# A minibinder for a DinB-like protein from Deinococcus

The target is a DinB-like domain-containing protein from Deinococcus, possibly represented here by a single domain.

Target sequence: MNTQTFVADAFEQELSMFRSALDSVAAEEFAAPRLGHSPAWHALHIAEWLRLFALQDFGATYAHLGWEGSPWTASLCGTPLVTEQAGKTAILAELDRVGAEVVAQIRSLHDEQLIDMLRAPAAPTGERQRLAGLGMQLRHTAYHRGQLKLSLKDSA

Starting binder, 68 residues: PGFTDEDMALARIMFDIGVANGKSIDEIEEAARVIFSLKGLSDEAIDALLAALEEEVEARGYDVEANR

The two are predicted to dock like this:
Amino acid sequence: MNTQTFVADAFEQELSMFRSALDSVAAEEFAAPRLGHSPAWHALHIAEWLRLFALQDFGATYAHLGWEGSPWTASLCGTPLVTEQAGKTAILAELDRVGAEVVAQIRSLHDEQLIDMLRAPAAPTGERQRLAGLGMQLRHTAYHRGQLKLSLKDSA
Amino acid sequence: PGFTDEDMALARIMFDIGVANGKSIDEIEEAARVIFSLKGLSDEAIDALLAALEEEVEARGYDVEANR
Repeated sequence: MNTQTFVADAFEQELSMFRSALDSVAAEEFAAPRLGHSPAWHALHIAEWLRLFALQDFGATYAHLGWEGSPWTASLCGTPLVTEQAGKTAILAELDRVGAEVVAQIRSLHDEQLIDMLRAPAAPTGERQRLAGLGMQLRHTAYHRGQLKLSLKDSA
Repeated sequence: PGFTDEDMALARIMFDIGVANGKSIDEIEEAARVIFSLKGLSDEAIDALLAALEEEVEARGYDVEANR
């Protein structure tokens, strides 16, 4: 099995599970904070991190990275493509768009491109190997899916 | 050993990716071998790296032989 297929399959599965967890939230509750962040924020946070690292999109259209005010985000922060108040349908469409683009990009790579160094403003050196960064983004998505699911079950 | 701490960190990432997607340890190591060969590790160094990975994950409760 090609290594890019190995990575792309994992992303497709995790994004599907994350999407399903978000879809379970009623539209009227989607922007309501739970344990500090709304389901809408979790969706946009993941979509923005995927745009930033996996798609190498450095436009000033970030508002949900979770590092607003830090020096390294100064050139990235601006009017987001989608706000938390845009509604469940619009927010999930943005996540779906970014997720599909990421999976398609990974499937199009040759194995040697997985060891390329990509720009990564959050990294100490400003760069990160593609495969390592994709693995970190996969873990990051799973982490937020877990946080989201726990926040939905919390009755306090 | 012929591999670095950074190589081991990447091997752990590939293990996590594969387990999350229901892959066997053999499938994970096949994919990892491609990457480490591209990074310039010798076959001997890759063998040592993957043996170290197997030892580490067994110590954490992963049954390597059952998941081949």

The site is mostly helical. It brings together the target's N-terminal stretch, including T3 and F6, a patch formed by D111, E112 and I115, and a helical face from L131 to R139. The binder meets it with two helices and the loop between them.

All structures and binding effects described here are computed, not observed. Each round modifies the reference, meaning the best design so far, beginning with the starting binder.

## Round 1: I13->Y/I17->W

The I13->Y/I17->W variant is predicted to bind far worse and is dropped. In the binder's first helix, I13 rests on target A132, and I17 fits among target F6, G135 and L138. With the two aromatic replacements, no reliable binding arrangement emerges. Crowding is a plausible cause, but the round does not separate the two changes.

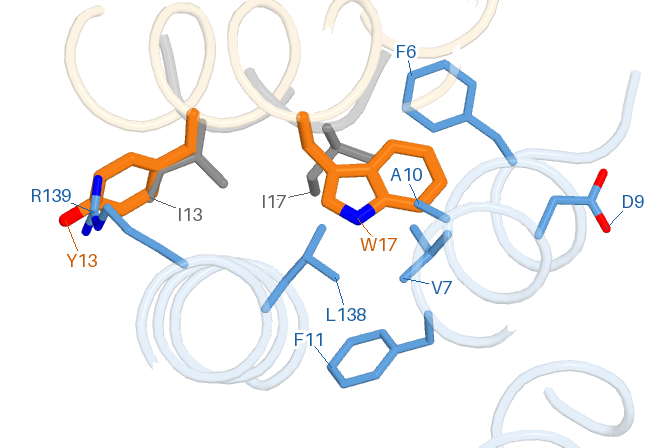
I13->Y/I17->W laid onto the reference pose near target F6, L138 and R139, with old side chains gray, new ones orange and target residues blue. Only one of the repeated predictions is pictured each time, with dashes for its possible hydrogen bonds; the description keeps to bonds found in a majority of the models.

## Round 2: L38->V

Following L38->V, the target is expected to be bound better than by the reference. In the binder's second helix, L38 lies against target D111 and E112. Valine keeps both contacts and adds target I115, suggesting that a shorter, branched side chain fits this patch more closely. Elsewhere, binder E30 gains a hydrogen bond to the backbone of target M1, while binder L10 loses target A132. This variant becomes the reference.

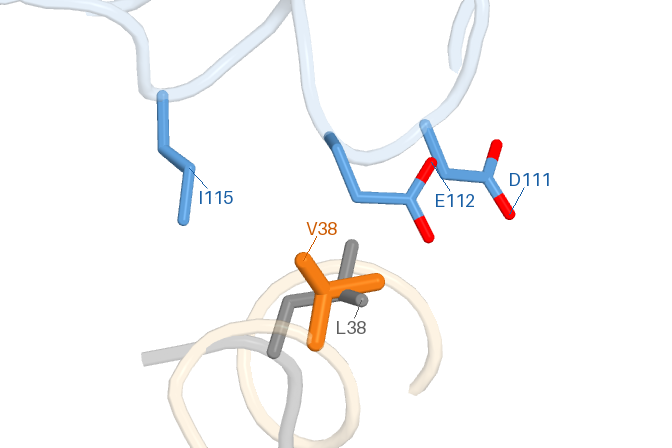
L38->V beside target D111, E112 and I115.

## Round 3: D16->Y

The D16->Y form is modelled to grip the target far less tightly. In the reference, D16 of the first helix forms a salt bridge with target R139. Tyrosine replaces the charge with a bulky ring, and the binder can no longer be placed with confidence. Either feature could be responsible, and aspartate stays.

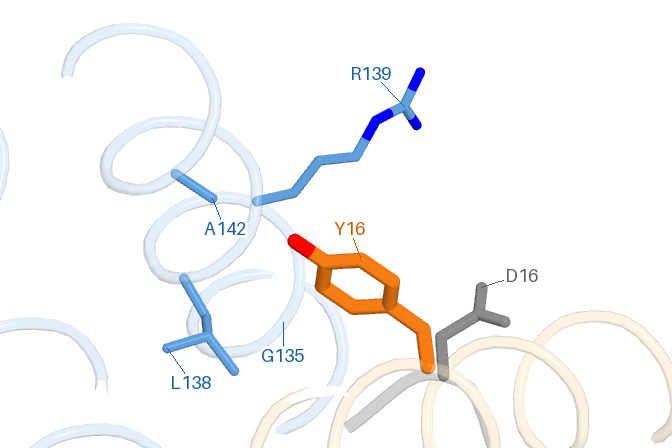
D16->Y with target G135, L138, R139 and A142.

## Round 4: D16->E/V34->T

Predicted affinity for D16->E/V34->T improves on the reference. Binder E16 preserves the salt bridge to target R139 with a longer side chain. In the second helix, V34 only grazes target T3 and D111, whereas T34 settles against D111. Binder I35 loses target L114. Glutamate's reach may help, as may threonine's polarity beside an acid, but neither can be credited alone. Both are carried forward.

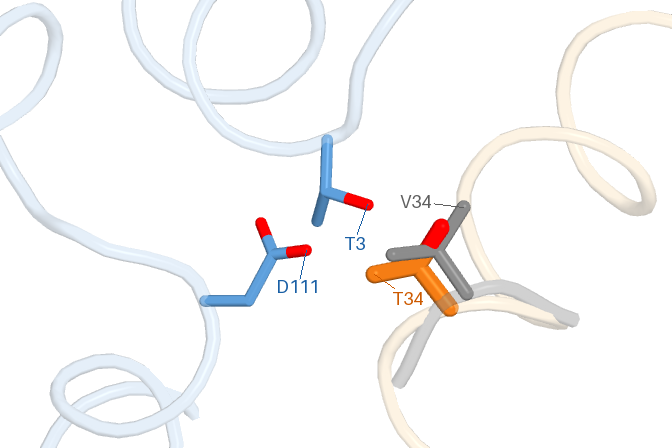
V34->T beside target T3 and D111.

## Round 5: A31->D

Under A31->D, computed affinity falls steeply. Binder A31, in the second helix, touches target F6 and hydrogen-bonds through its backbone to target T3. The aspartate variant has no dependable pose. So close an approach probably leaves little room for a larger group, especially a charged one that needs water. Alanine is retained.

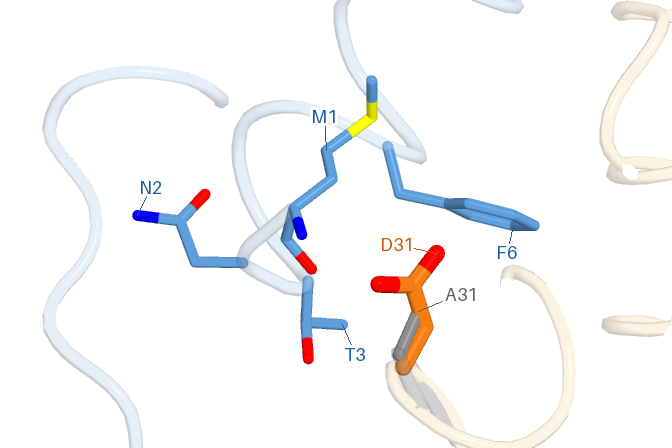
A31->D laid onto the reference pose near target M1, T3 and F6.

## Round 6: I28->L

The I28->L variant is dropped, with far weaker predicted binding. Both isomers contact target F6 from the second helix, but other contacts shift. Binder M14 gains target T3, binder I35 trades T3 for target L114 and I115, and binder T34 loses target D111. Isoleucine's branching may help seat the helix, although these shifts do not clearly explain so large a loss.

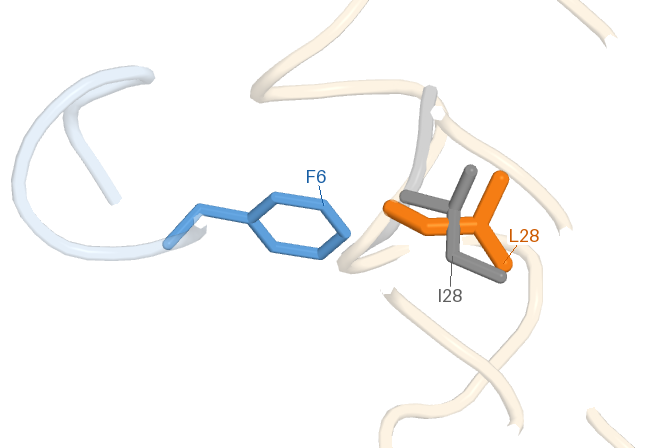
I28->L beside target F6.

## Round 7: I13->F

Following I13->F, binding is expected to be far worse than the reference's. The ring leaves target A132, isoleucine's partner, for target G135 and R139. Binder M14 loses target L131, and binder I35 exchanges target T3 for L114. Binder N21 reaches target Q13 and binder K23 forms a salt bridge with target D9, but these gains do not compensate. The larger residue seems to disturb the central packing, and I13 stays.

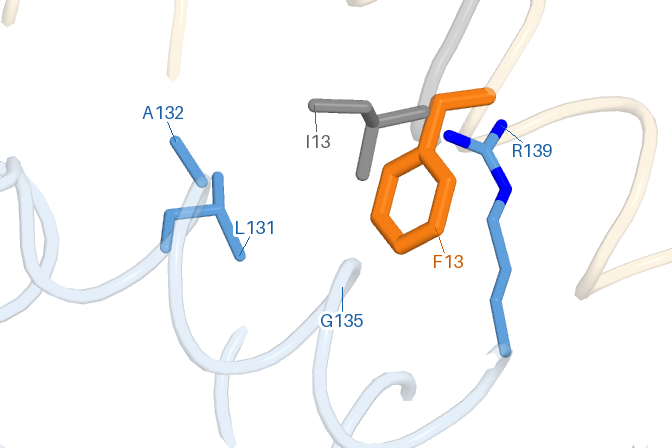
I13->F with target L131, A132, G135 and R139.

## Round 8: I35->Y

The I35->Y form is predicted to hold the target much less tightly and is set aside. Binder I35 sits against target T3 and L131, linking two parts of the site. With tyrosine, the binder adopts a different pose in which Y35 meets target W72. The original space probably cannot accommodate the ring.

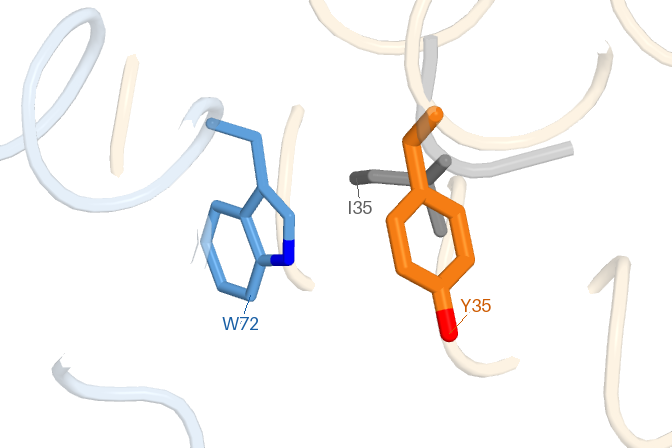
I35->Y near target W72, with the reference binder laid onto the variant's pose.

## Round 9: M14->A

Modelled affinity for M14->A declines sharply from the reference. From the first helix, M14 spans target F6 and L131. The alanine variant binds in another pose, with its methyl group just brushing target L76. Methionine's long, flexible side chain appears to fill a nonpolar space that alanine cannot, and it is kept.

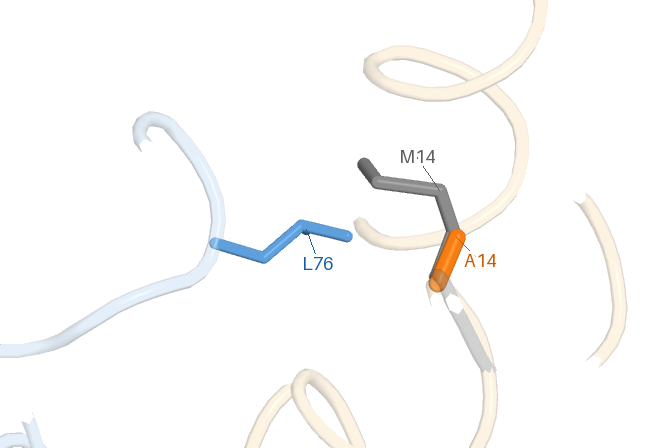
M14->A near target L76, with the reference binder laid onto the variant's pose.

## Round 10: N21->R

Under N21->R, predicted affinity goes down by a wide margin. Binder N21, late in the first helix, lies against target A10, and arginine there yields no convincing complex. Although acidic target D9 is nearby, the position may be too confined for so long a side chain. The reference stands.

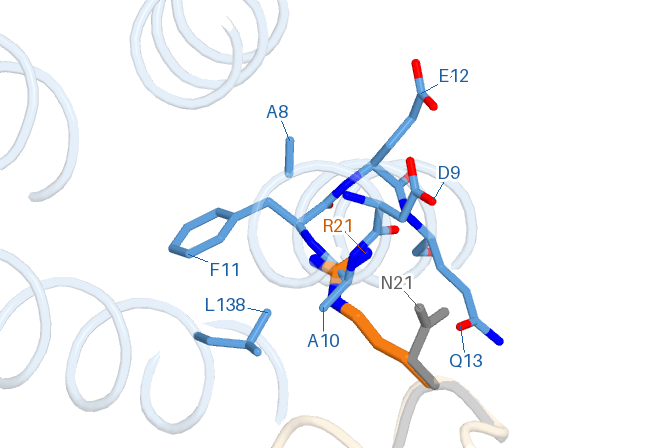
N21->R laid onto the reference pose near target D9, A10 and Q13.

## Round 11: L10->F

The L10->F variant is computed to bind far worse and is discarded. In the first helix, L10 touches target L131, while phenylalanine also reaches target Q129 and A132. Binder M14 adds target T3, and binder I35 adds target L114 and I115. These gains do not explain the decline, and they show that more contact need not mean a better fit.

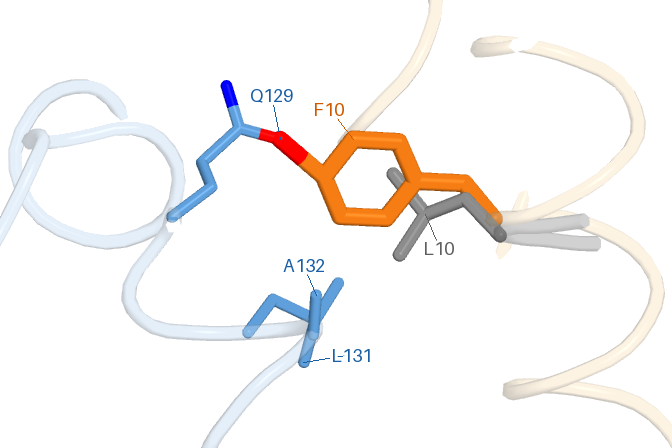
L10->F beside target Q129, L131 and A132.

## Round 12: K23->R

Following K23->R, the target is predicted to be bound better than by the reference. In the binder's loop, K23 lies along target M1 and F6. Arginine preserves that packing and adds a salt bridge to target D9. Its longer reach and broad charged tip probably let it serve the nonpolar surface and the acid at once. This variant becomes the reference.

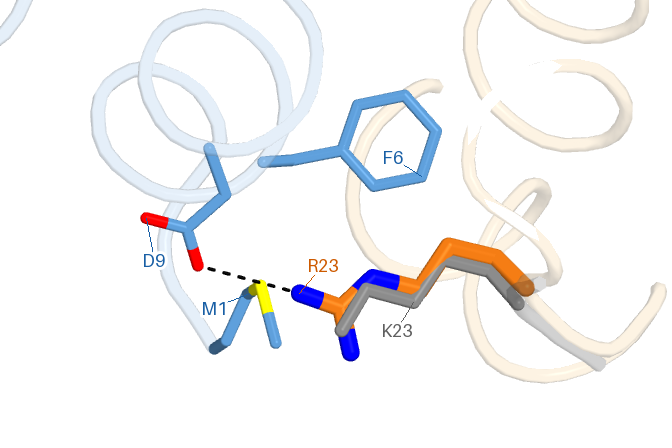
K23->R with target M1, F6 and D9.

## Round 13: M14->Y/I35->T

The M14->Y/I35->T form has a far looser predicted grip and is not kept. Binder M14 and I35 share target L131, and touch target F6 and T3 respectively. With both replaced, no trustworthy pose is found. Tyrosine may crowd this cluster and threonine may underfill it, but their effects cannot be told apart.

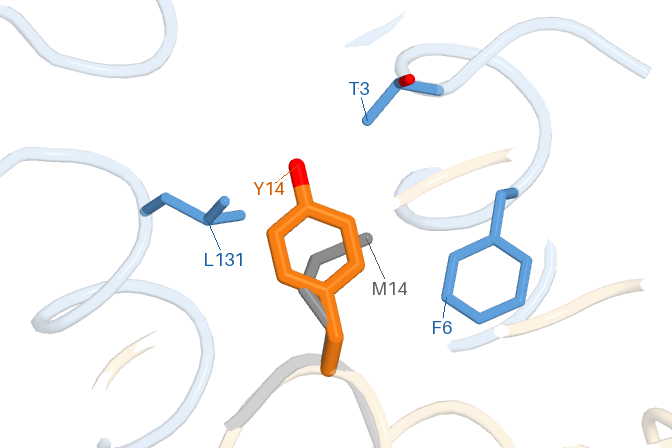
M14->Y laid onto the reference pose near target T3, F6 and L131.

## Round 14: E30->S

Computed affinity for E30->S shows no clear departure from the reference. Binder E30, in the second helix, hydrogen-bonds to the backbone of target M1, which serine only skims. The bond seems to contribute little, perhaps because water competes well at a chain end. The reference keeps E30.

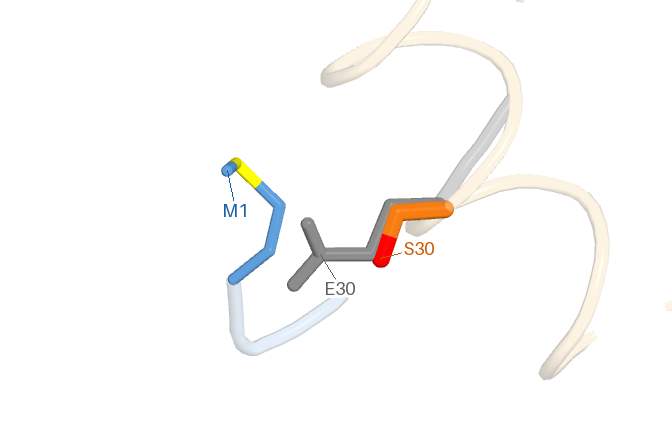
E30->S beside target M1.

## Round 15: L10->Y

Under L10->Y, expected affinity drops steeply. Leucine's contact with target L131 gives way to a complex with no well-defined arrangement. Together with the phenylalanine result, this suggests that a rigid aromatic ring suits the position poorly, with or without a hydroxyl. L10 remains.

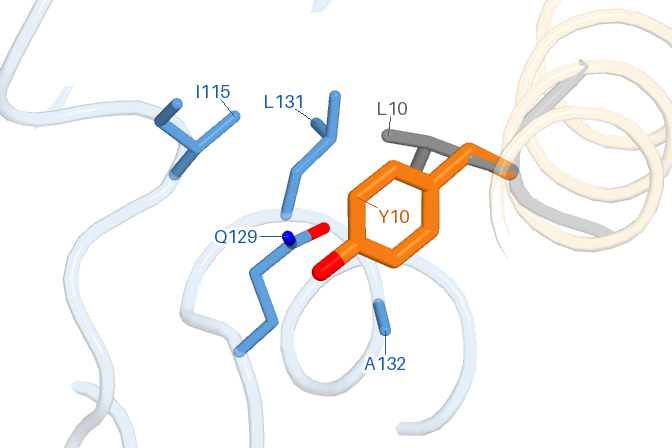
L10->Y laid onto the reference pose near target I115, Q129, L131 and A132.

## Round 16: L10->M

The L10->M variant brings no clear gain or loss in predicted binding. Methionine keeps leucine's contact with target L131 and adds target A132. A flexible nonpolar chain can apparently adapt where the rings cannot, but the extra contact offers no evident advantage. The reference is unchanged.

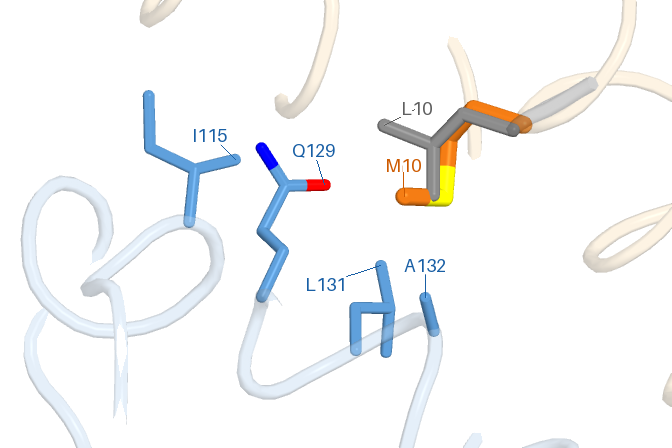
L10->M with target I115, Q129, L131 and A132.

## Round 17: V38->E

Following V38->E, modelled binding is far worse than the reference's. Valine's contacts with target D111, E112 and I115 disappear as the binder shifts to another pose, where E38 scarcely reaches target S70. Repulsion from the two target acids is a likely cause, and the change is rejected.

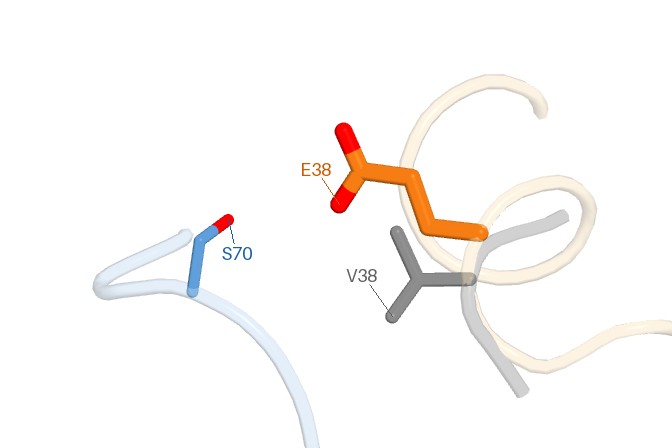
V38->E near target S70, with the reference binder laid onto the variant's pose.

## Round 18: V38->L

The V38->L form is predicted to grip the target less tightly. Restoring leucine keeps target D111 and E112 but gives up target I115, along with binder E30's hydrogen bond to target M1. Binder L10, N21 and I35 gain target A132, D9 and I115 respectively, without making up the difference. The result mirrors round 2 and supports a closer fit for valine, which stays.

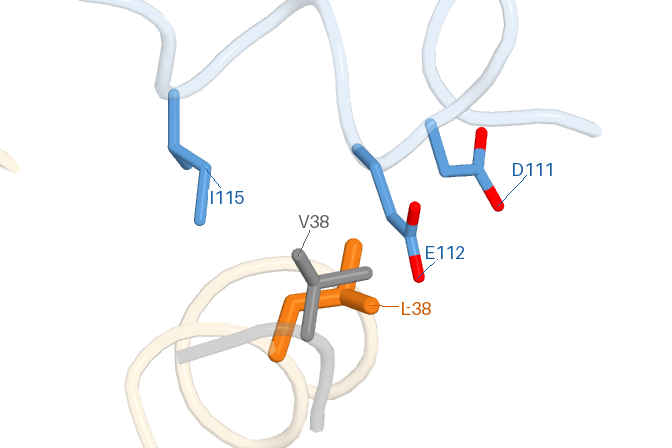
V38->L beside target D111, E112 and I115.

## The resulting design

The best design is the reference from round 12, carrying D16->E/K23->R/V34->T/L38->V. It is predicted to bind far better than the starting binder, and its interface is modelled with confidence.

Final sequence: PGFTDEDMALARIMFEIGVANGRSIDEIEEAARTIFSVKGLSDEAIDALLAALEEEVEARGYDVEANR

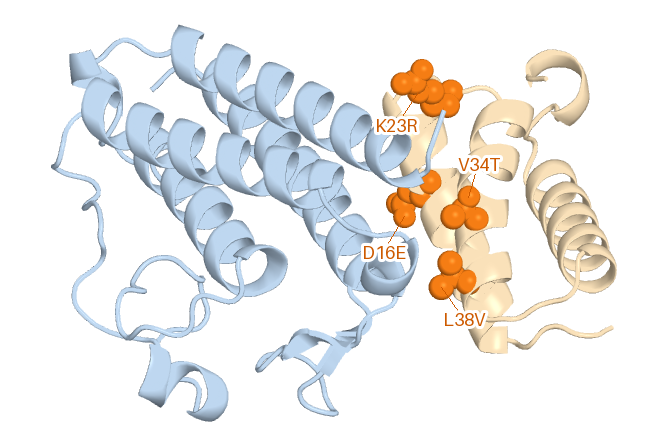
The final complex, with the target pale blue, the binder pale orange and side chains that differ from the start as orange spheres.

## What this target wants from a binder

The predictions favor a closely fitted nonpolar centre around target F6 and L131. Binder M14 spans the two, with I17, I28 and a small A31 against F6, L10 and I35 against L131, and I13 on neighbouring target A132. Shape appears to matter as much as hydrophobicity: methionine is tolerated at binder position 10, yet even leucine is a poor substitute at 28.

Around that centre, they favor an acid at binder position 16 facing target R139, arginine at 23 facing target D9, and compact valine at 38 against target D111, E112 and I115. Threonine at binder position 34 is supported only in combination with E16, and the hydrogen bond from binder E30 appears dispensable.

The predictions argue against aromatic rings at binder positions 10, 13, 16 and 35, and less certainly at 14 and 17, where rings appear only in paired changes. They also disfavor shortening binder M14 to alanine, placing arginine at 21, or introducing an acid at 31 or 38.